Designing a minibinder against a Flavobacteriaceae IPExxxVDY family protein

A phenylalanine at the end of a loop, just before the chain straightens into a strand, is the landmark of this site. The target is an IPExxxVDY family protein from Flavobacteriaceae, possibly one domain of it, and the binder has 77 residues. Every structure and binding effect described here is computed, and none is measured.

Target sequence: MIQFDMCESLIILDQSKNGILTFCNRSKLFQLIFNNLCFELYEWELDAFKEYIHQLDASYWEKQLKHWSQQRKIPISVGKKHFIVLVNKEELIEIKQLLRYEKLQPELIGYHDIDYTFIEN

Starting binder: GMRVRLLGEDASEVTISDDDPSEIDELPDGFVRVPLDSLPPNVPLPDPFALYIDEDGKFVVIMSKESFDALLRQLRQ

Predicted structure:
């Protein structure tokens, strides 16, 4: 039995070459699946993750780890900093694109002229 | 917090967002621990990978057995 097919009302919010962002209205959980990784987040956790990813400076980390032999040099801290997930720049860009989805509330589509904070209902 | 899982074959998975790496003393079947420094330099790993720092300050990678086997096959070429 596949665990994630327990949601009868799964909504696909965005999809990319290597990832998909979904929302389950029953559990109120977002899932960001990217390659072999699955991030499972409530809305407030997704909002915090967006902010963290937005502040993550890929160029800084690529410079700091310039001489490191691994090709993936951009760290994403998880699990209260006990774990690090390493990605490369292209993967980070793809994750950022998946996280730019618009909420499925039509009344919110005109909010670009408000300060860059997305307003949640 | 946010829950992060590594996905393996046959619906196998391991949660890597738990608070304490000691709680993963025995990984679920289908996953292995690989010290990062045991891998040849510049060998590209096929997927994004998760790692933690052990008590000796060394990086340890958690990966599925499928990913590890694929890596070993690549190294034989």
């Amino acid at each position: 039995m596949i665990q994630f097919d327990m949601c009868e009302s799964l909504i696909i919010l965005d999809q990319s070459k290597n990832g998909i962002l979904t929302f389950c209205n029953r559990s109120k959980l977002f899932q960001l699946i990217f390659n072999n990784l699955c991030f499972e987040l409530y809305e407030w956790e997704l909002d915090a993750f967006k902010e963290y990813i937005h502040q993550l400076d890929a160029s800084y980390w690529e410079k700091q780890l310039k001489h490191w032999s691994q090709q993936r040099k951009i760290p994403i801290s998880v699990g209260k900093k006990h774990f690090i997930v390493l990605v490369n720049k292209e993967e980070l860009i793809e994750i950022k694109q998946l996280l730019r989805y618009e909420k499925l509330q039509p009344e919110l589509i005109g909010y670009h002229d408000i300060d860059y904070t997305f307003i949640e209902n | 917090g946010m829950r992060v899982r590594l996905l393996g074959e046959d619906a196998s998975e391991v949660t890597i967002s738990d608070d304490d790496p000691s709680e993963i003393d025995e990984l679920p079947d289908g996953f292995v621990r690989v010290p990062l420094d045991s891998l040849p330099p510049n060998v590209p790993l096929p997927d994004p990978f998760a790692l933690y720092i052990d008590e000796d300050g060394k990086f340890v990678v958690i990966m599925s057995k499928e990913s590890f086997d694929a890596l070993l096959r690549q190294l034989r070429q």

That landmark is target F83, and binder I16, Y52 and I62 start out against it. The binder's first strand pairs with target N36, C38 and E40, while binder F49 and L51, in its fourth strand, pair with target L86 and I84. A binder loop runs past target S69 to R72. Each trial makes substitutions in the best design so far and is compared with it, and they are kept only if the prediction improves.

Trial 1. M2I and Y52R together are predicted to bind far more weakly. Binder M2 had reached among target F39, L41, F49 and V78, and binder Y52 had rested against target F83. The variant cannot be placed reliably on the target. Isoleucine's shorter reach or arginine's charge beside an aromatic ring could be responsible.

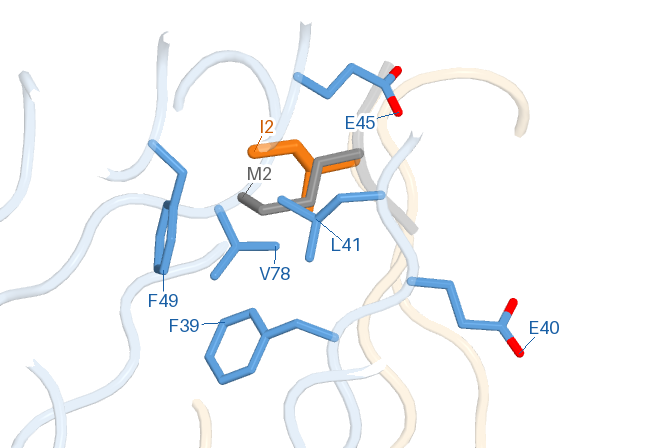
Close-up of M2I with target F39, L41, E45, F49 and V78, showing the old side chain in gray, the new one in orange and target residues in blue. Each close-up shows one of several predicted models, with close polar atoms joined by dashes; the text counts only contacts that most of the models share.

Trial 2. P44D with S67Q is expected to help, and both carry forward. Binder D44 only grazes target Q71, as the proline did, and Q67, in the binder's second helix, now brushes target N36. Elsewhere, binder L6 meets target N36, binder I16 meets target V78, and the binder P40 backbone hydrogen-bonds to target Q70. The benefit may be indirect, since the substituted residues themselves contribute so little contact.

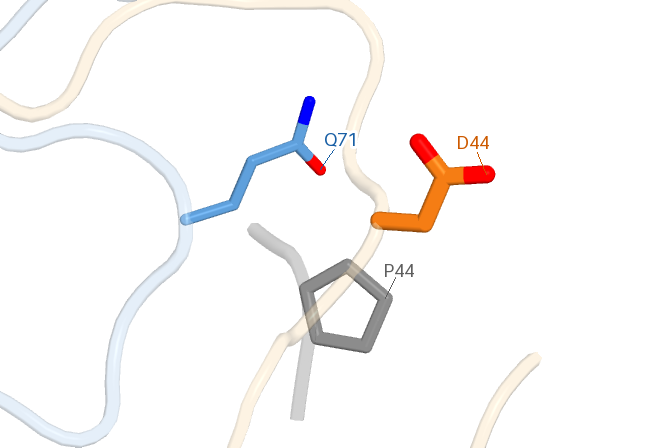
Close-up of P44D with target Q71.

Trial 3. With L45I and I62V, predicted binding is stronger, making this the best design so far. Binder I45 keeps the backbone hydrogen bond to target R72 and adds both a backbone bond and packing with target Q70. Binder V62 still meets target F83. Binder D44 now hydrogen-bonds to the target Q71 backbone, although binder P40 and N42 lose their bonds. The branched isoleucine may reshape the loop favorably, but its effect is not isolated.

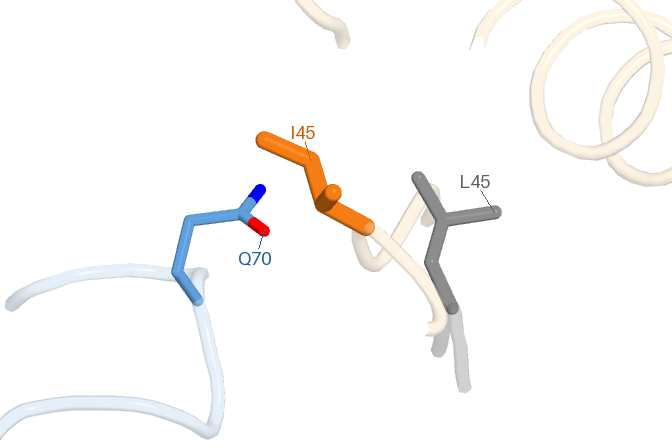
Close-up of L45I with target Q70, the old binder laid onto the new pose.

Trial 4. L7M, V43N, P48E and F49Q are predicted to diminish binding sharply. Binder P48 had nestled against target L37, V87 and E91, and binder F49 against target Q70, R72 and L86. No dependable pose remains. Polar replacements plausibly suit those partly greasy surfaces poorly, and glutamate could repel target E91. The changes at binder L7, beside target C38, and V43, bonded to target Q70, may also contribute.

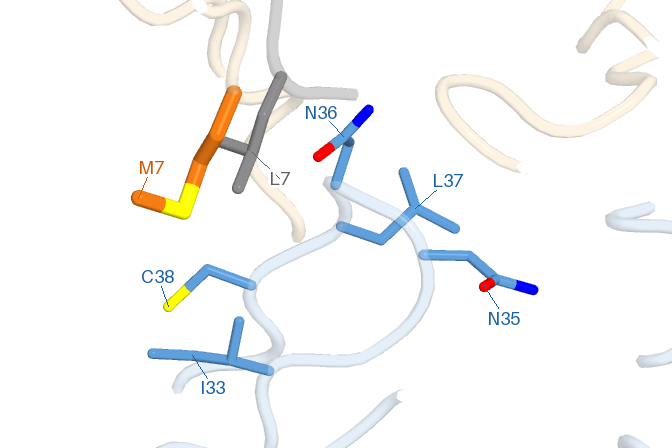
Close-up of L7M with target N35, N36, L37 and C38.

Trial 5. The pair P46E and V62W is far inferior by the score. Binder position 46 loses its backbone hydrogen bond to target R72, and the glutamate only skims that arginine despite their opposite charges. Binder W62 still contacts target F83, but binder P48 leaves target V87 and E91. Losing a rigid proline or accommodating a bulky tryptophan may disturb the fit.

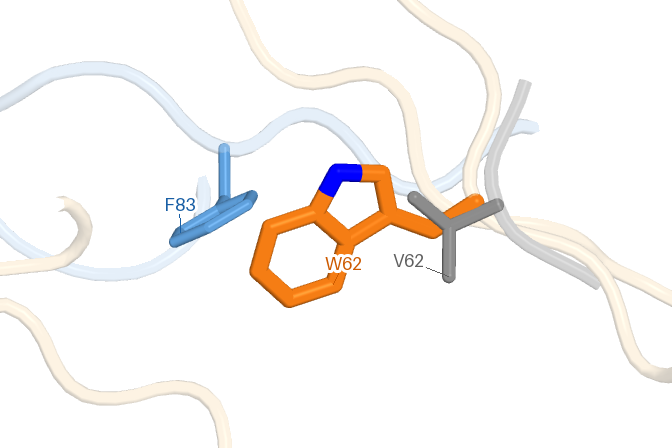
Close-up of V62W with target F83.

Trial 6. V4I, P46K, D47E and P48Y are expected to hurt badly. Binder V4 had touched target F39 and V78, while the binder's 46–48 loop had spanned target R72, N36 and L37. The model now finds no convincing arrangement. Removing both prolines probably loosens this loop, and lysine brings a positive charge near target R72, though no single substitution can be blamed.

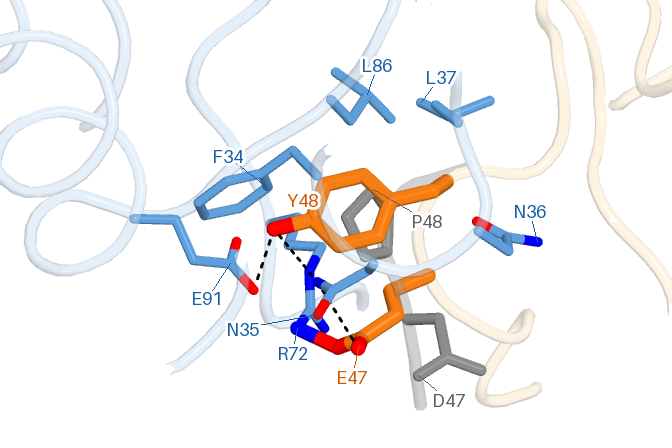
Close-up of P48Y and D47E with target N35, N36, L37, R72 and E91.

Trial 7. V4F, L7I, S17D and A50V are predicted to boost binding, and all are kept. Binder F4 retains target F39 and V78 and extends to L37 and V85, suggesting that its ring fills hydrophobic space valine could not reach. Binder I7 preserves the leucine's contacts. Binder D17 has no lasting contact, but neighboring D18 gains a hydrogen bond to the target K80 backbone. Binder V50 and V62 ease away from target F83. F4 is the likeliest contributor, though it is not tested alone.

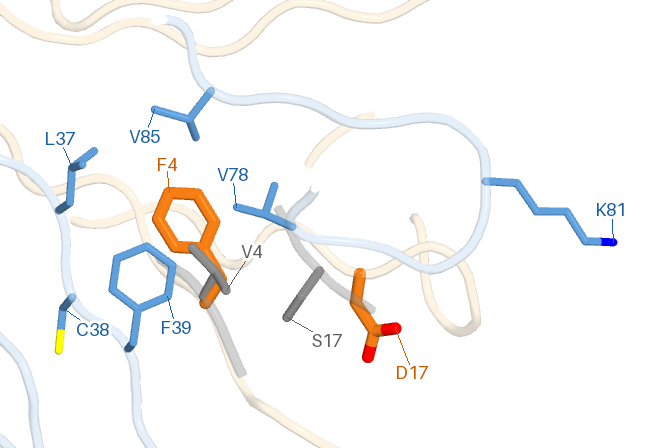
Close-up of V4F and S17D with target L37, F39, V78, K81 and V85.

Trial 8. The variant with A11G and D18E is predicted to bind more weakly. Binder D18 had hydrogen-bonded to the backbone of target K80 and K81, whereas E18 makes only glancing contact with target G79 and K80. Binder G11 loses a faint touch on target M1, and binder D47 loses its bond to target N35. The longer acid may be harder to position, or glycine may loosen the binder.

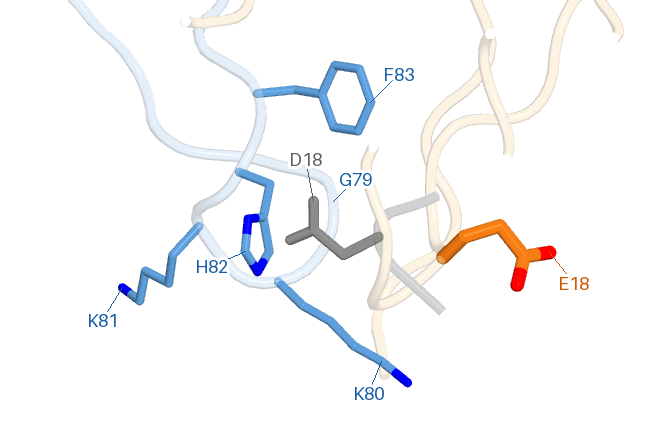
Close-up of D18E with target G79, K80, K81, H82 and F83.

Trial 9. D18E paired with D47G leaves predicted binding about the same, and neither is kept. This time binder E18 holds the backbone bonds to target K80 and K81 and adds one to H82. Binder G47 trades the bond to target N35 for a backbone bond to target R72. Glutamate can therefore fit this target loop, but extra contacts need not mean a better prediction.

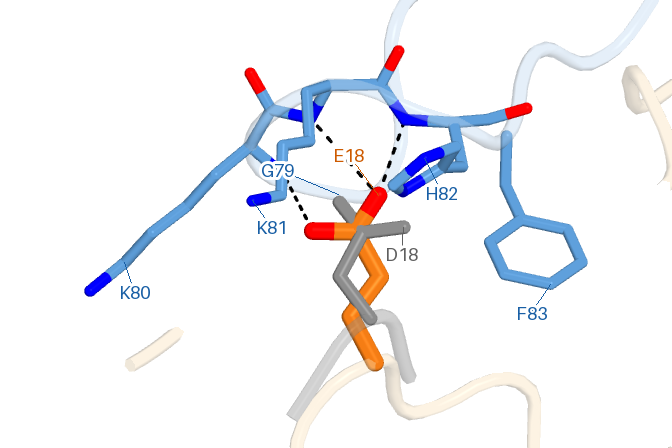
Close-up of D18E with target G79, K80, K81, H82 and F83.

Trial 10. With G1S and I16P, predicted binding is much weaker. Binder G1 had bonded to target E45 through its backbone, and binder I16 had leaned on target F83. The complex no longer takes a trustworthy pose. Serine retains the backbone groups, so proline, which shortens the side chain's reach and constrains the loop, is the likelier cause.

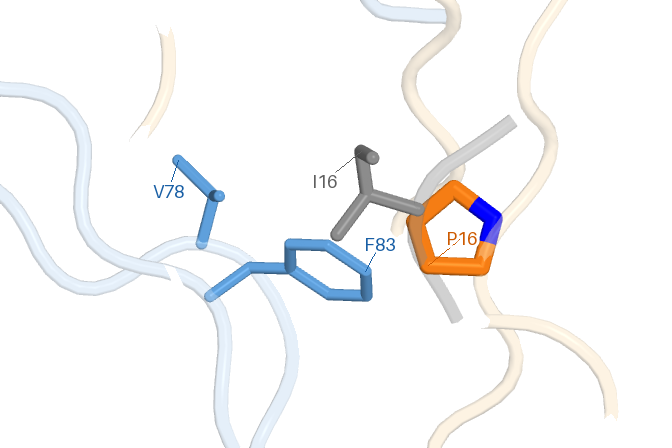
Close-up of I16P with target V78 and F83.

Trial 11. D18E, P40L, V43M and V50P are expected to hurt greatly. Binder V43 had bonded to target Q70, while binder P40 and V50 had little or no contact. The variant's placement is uncertain. Proline at binder position 50 removes a backbone hydrogen-bond donor and could distort the strand between the residues pairing with target L86 and I84.

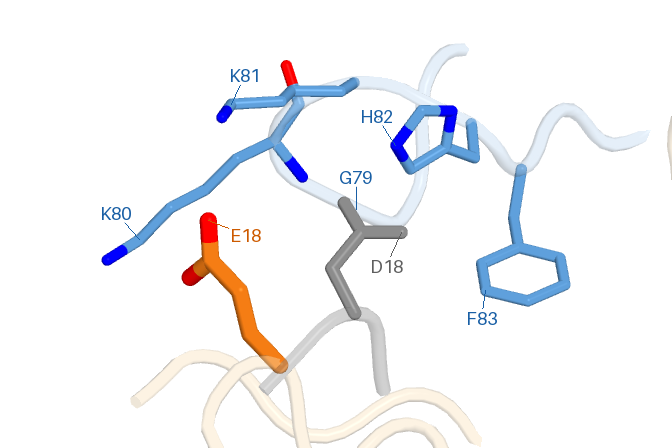
Close-up of D18E with target G79 to F83, the variant laid onto the earlier design's pose.

Trial 12. F4E, D44R, D47E and L51K give a design that is far inferior by the score. Binder F4 had occupied the hydrophobic patch around target F39, and binder L51 had lain against target W68, I84 and L86. No credible complex emerges. Burying charges at these positions would be costly, and the loop bonds to target Q71 and N35 may suffer too.

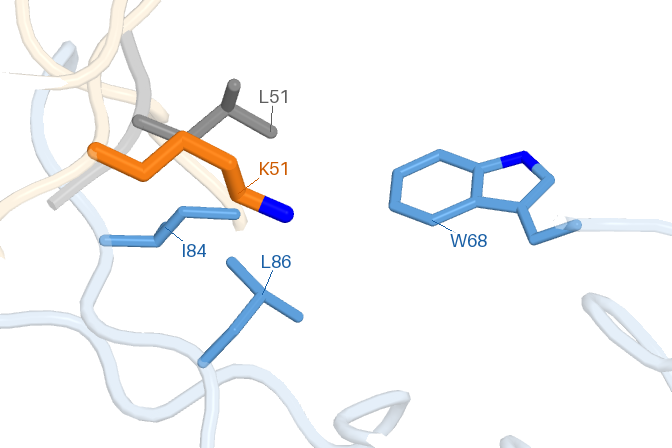
Close-up of L51K with target W68, I84 and L86, the variant laid onto the earlier design's pose.

Trial 13. I16P and D18E are predicted to diminish binding severely. Both binder positions had contacted target F83, and the pose again becomes unreliable. Since D18E is tolerated in trial 9, suspicion falls mainly on the proline.

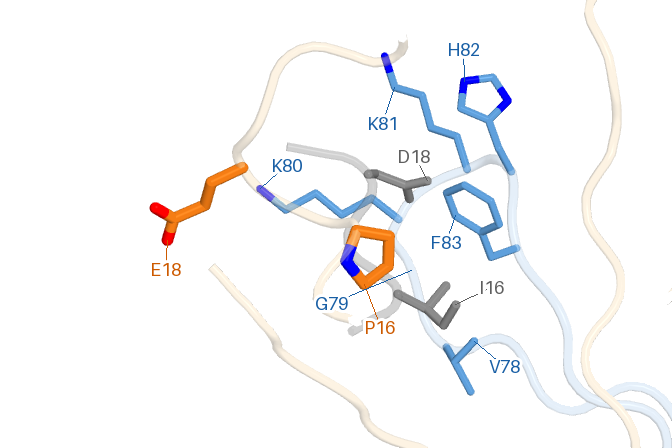
Close-up of D18E and I16P with target V78 to F83, the variant laid onto the earlier design's pose.

Trial 14. Predicted binding is weaker with M2L, L6I, D18E and L36F. Binder L2 keeps target L41 and V78 but misses target F39 and F49, suggesting that methionine's length matters. Binder I6 loosens from target N36, and binder E18 loses the bond to target K81. Binder F36 adds target Q70 and L86 to its contact with W68, but binder D44 lets go of target Q71.

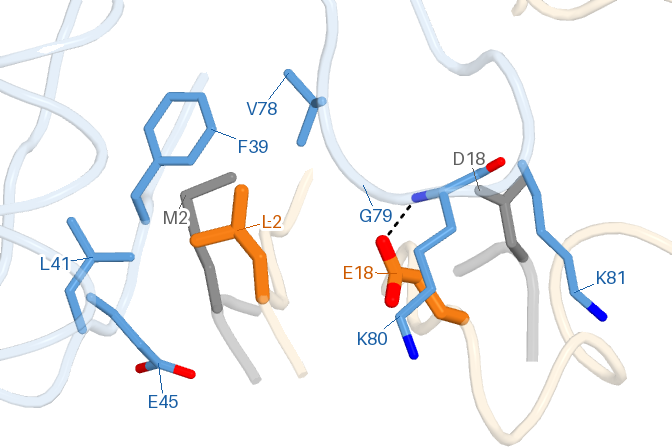
Close-up of M2L and D18E with target F39, L41, V78, G79, K80 and K81.

Trial 15. The combination R5Y, D19W, D47Q and V50M is predicted to bind far more weakly. Binder R5 had hydrogen-bonded to target Q3, binder D19 had formed a salt bridge with target K80, and binder D47 had bonded to target N35. The model cannot settle on a pose. Lost charges or added bulk, including methionine in the binder's fourth strand, could explain this.

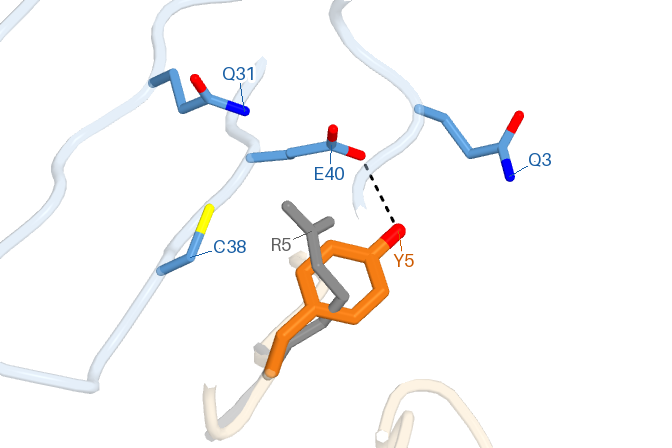
Close-up of R5Y with target Q3, Q31, C38 and E40.

Trial 16. I16P with I24V is expected to hurt considerably. Both binder isoleucines, one in a loop and one in the first helix, had pressed against target F83. No reliable pose survives. Valine may thin that cover, but the same result with different partners points to I16P.

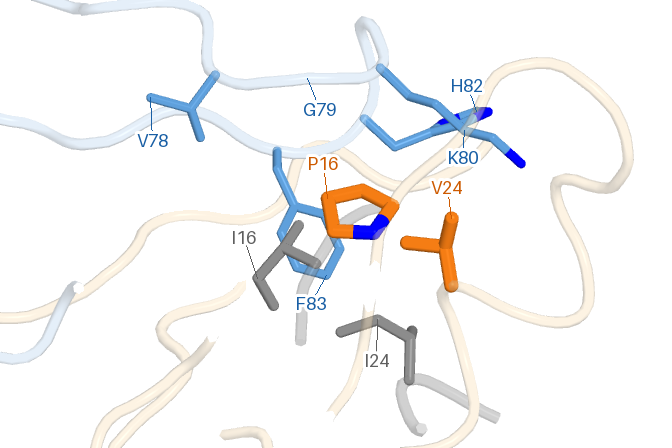
Close-up of I16P and I24V with target V78, H82 and F83.

Trial 17. E13N and L51I make predicted binding much weaker. Binder position 13 stays clear of the target. Binder I51 keeps its strand pairing and its contacts with target I84 and L86, but loses W68. The binder's bonds to target E45 and K81 and its salt bridge to K80 also disappear. Leucine's exact shape seems important, although E13N could act through the binder's fold.

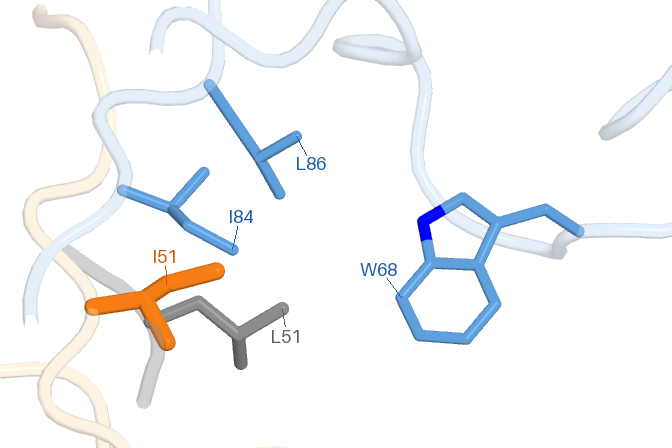
Close-up of L51I with target W68, I84 and L86.

Trial 18. D17N with L51F is far inferior by the score. Binder D17 had no persistent contact, whereas binder L51 had fitted among target W68, I84 and L86. The variant has no well-defined pose. An aromatic ring may be too large for a space that seems to favor leucine.

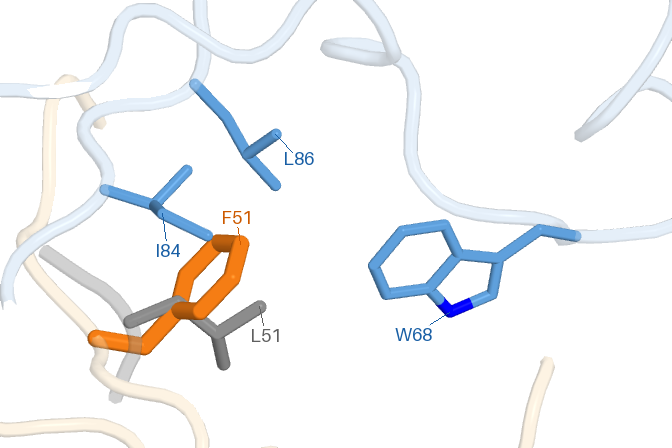
Close-up of L51F with target W68, I84 and L86.

Trial 19. I7D and F49I are predicted to diminish binding greatly. Both binder residues keep their backbone pairing, but D7 stops packing against target N36 and C38, and I49 no longer reaches target R72. Binder M2 also slips from target F39 and F49. Strand pairing apparently needs well-fitted side chains to support it.

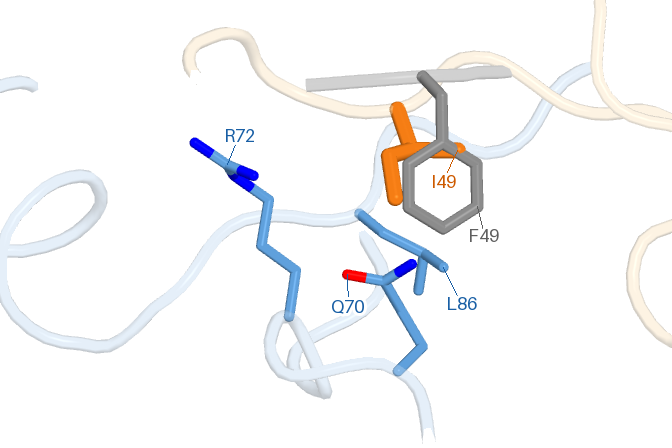
Close-up of F49I with target Q70, R72 and L86.

The best design overall comes from trial 7. It carries V4F, L7I, S17D, P44D, L45I, A50V, I62V and S67Q, has a confidently modelled interface, and is predicted to bind far more tightly than the starting binder.

Final binder: GMRFRLIGEDASEVTIDDDDPSEIDELPDGFVRVPLDSLPPNVDIPDPFVLYIDEDGKFVVVMSKEQFDALLRQLRQ

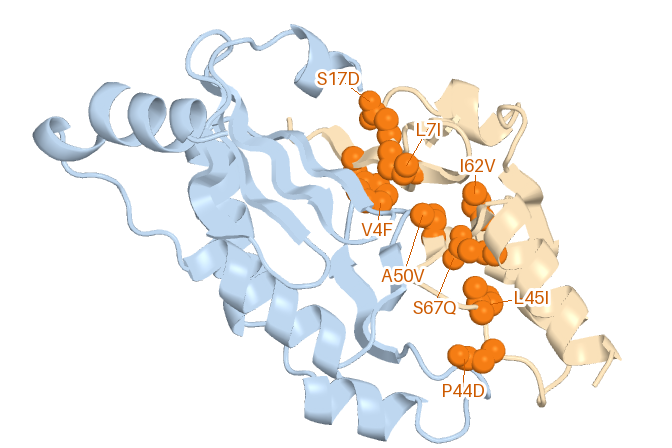
The final complex, with the target in pale blue, the binder in pale orange and side chains that differ from the start as orange spheres.

The predictions favor a binder that pairs with the target along both N36–E40 and I84–L86 and backs that pairing with hydrophobic side chains. On the binder's first strand and just before it, they favor a long methionine at 2 and phenylalanine at 4 for the patch around target F39 and V78, with isoleucine or leucine at 7. On its fourth strand, they favor phenylalanine at 49 beside target R72 and L86, and leucine at 51 against target W68. Binder I16, I24 and Y52 cover target F83.

In the binder's loops, the favored design uses acids at 18 and 19 for target K80 and K81, D44 and I45 for target Q70–R72, and prolines at 46 and 48. The predictions argue against proline at binder 16 or 50, charges at 4, 7 or 51, and reshaping 49 or 51. Because every trial combines substitutions, these preferences are inferences, firmest where a pattern repeats, as at binder 16 and 51.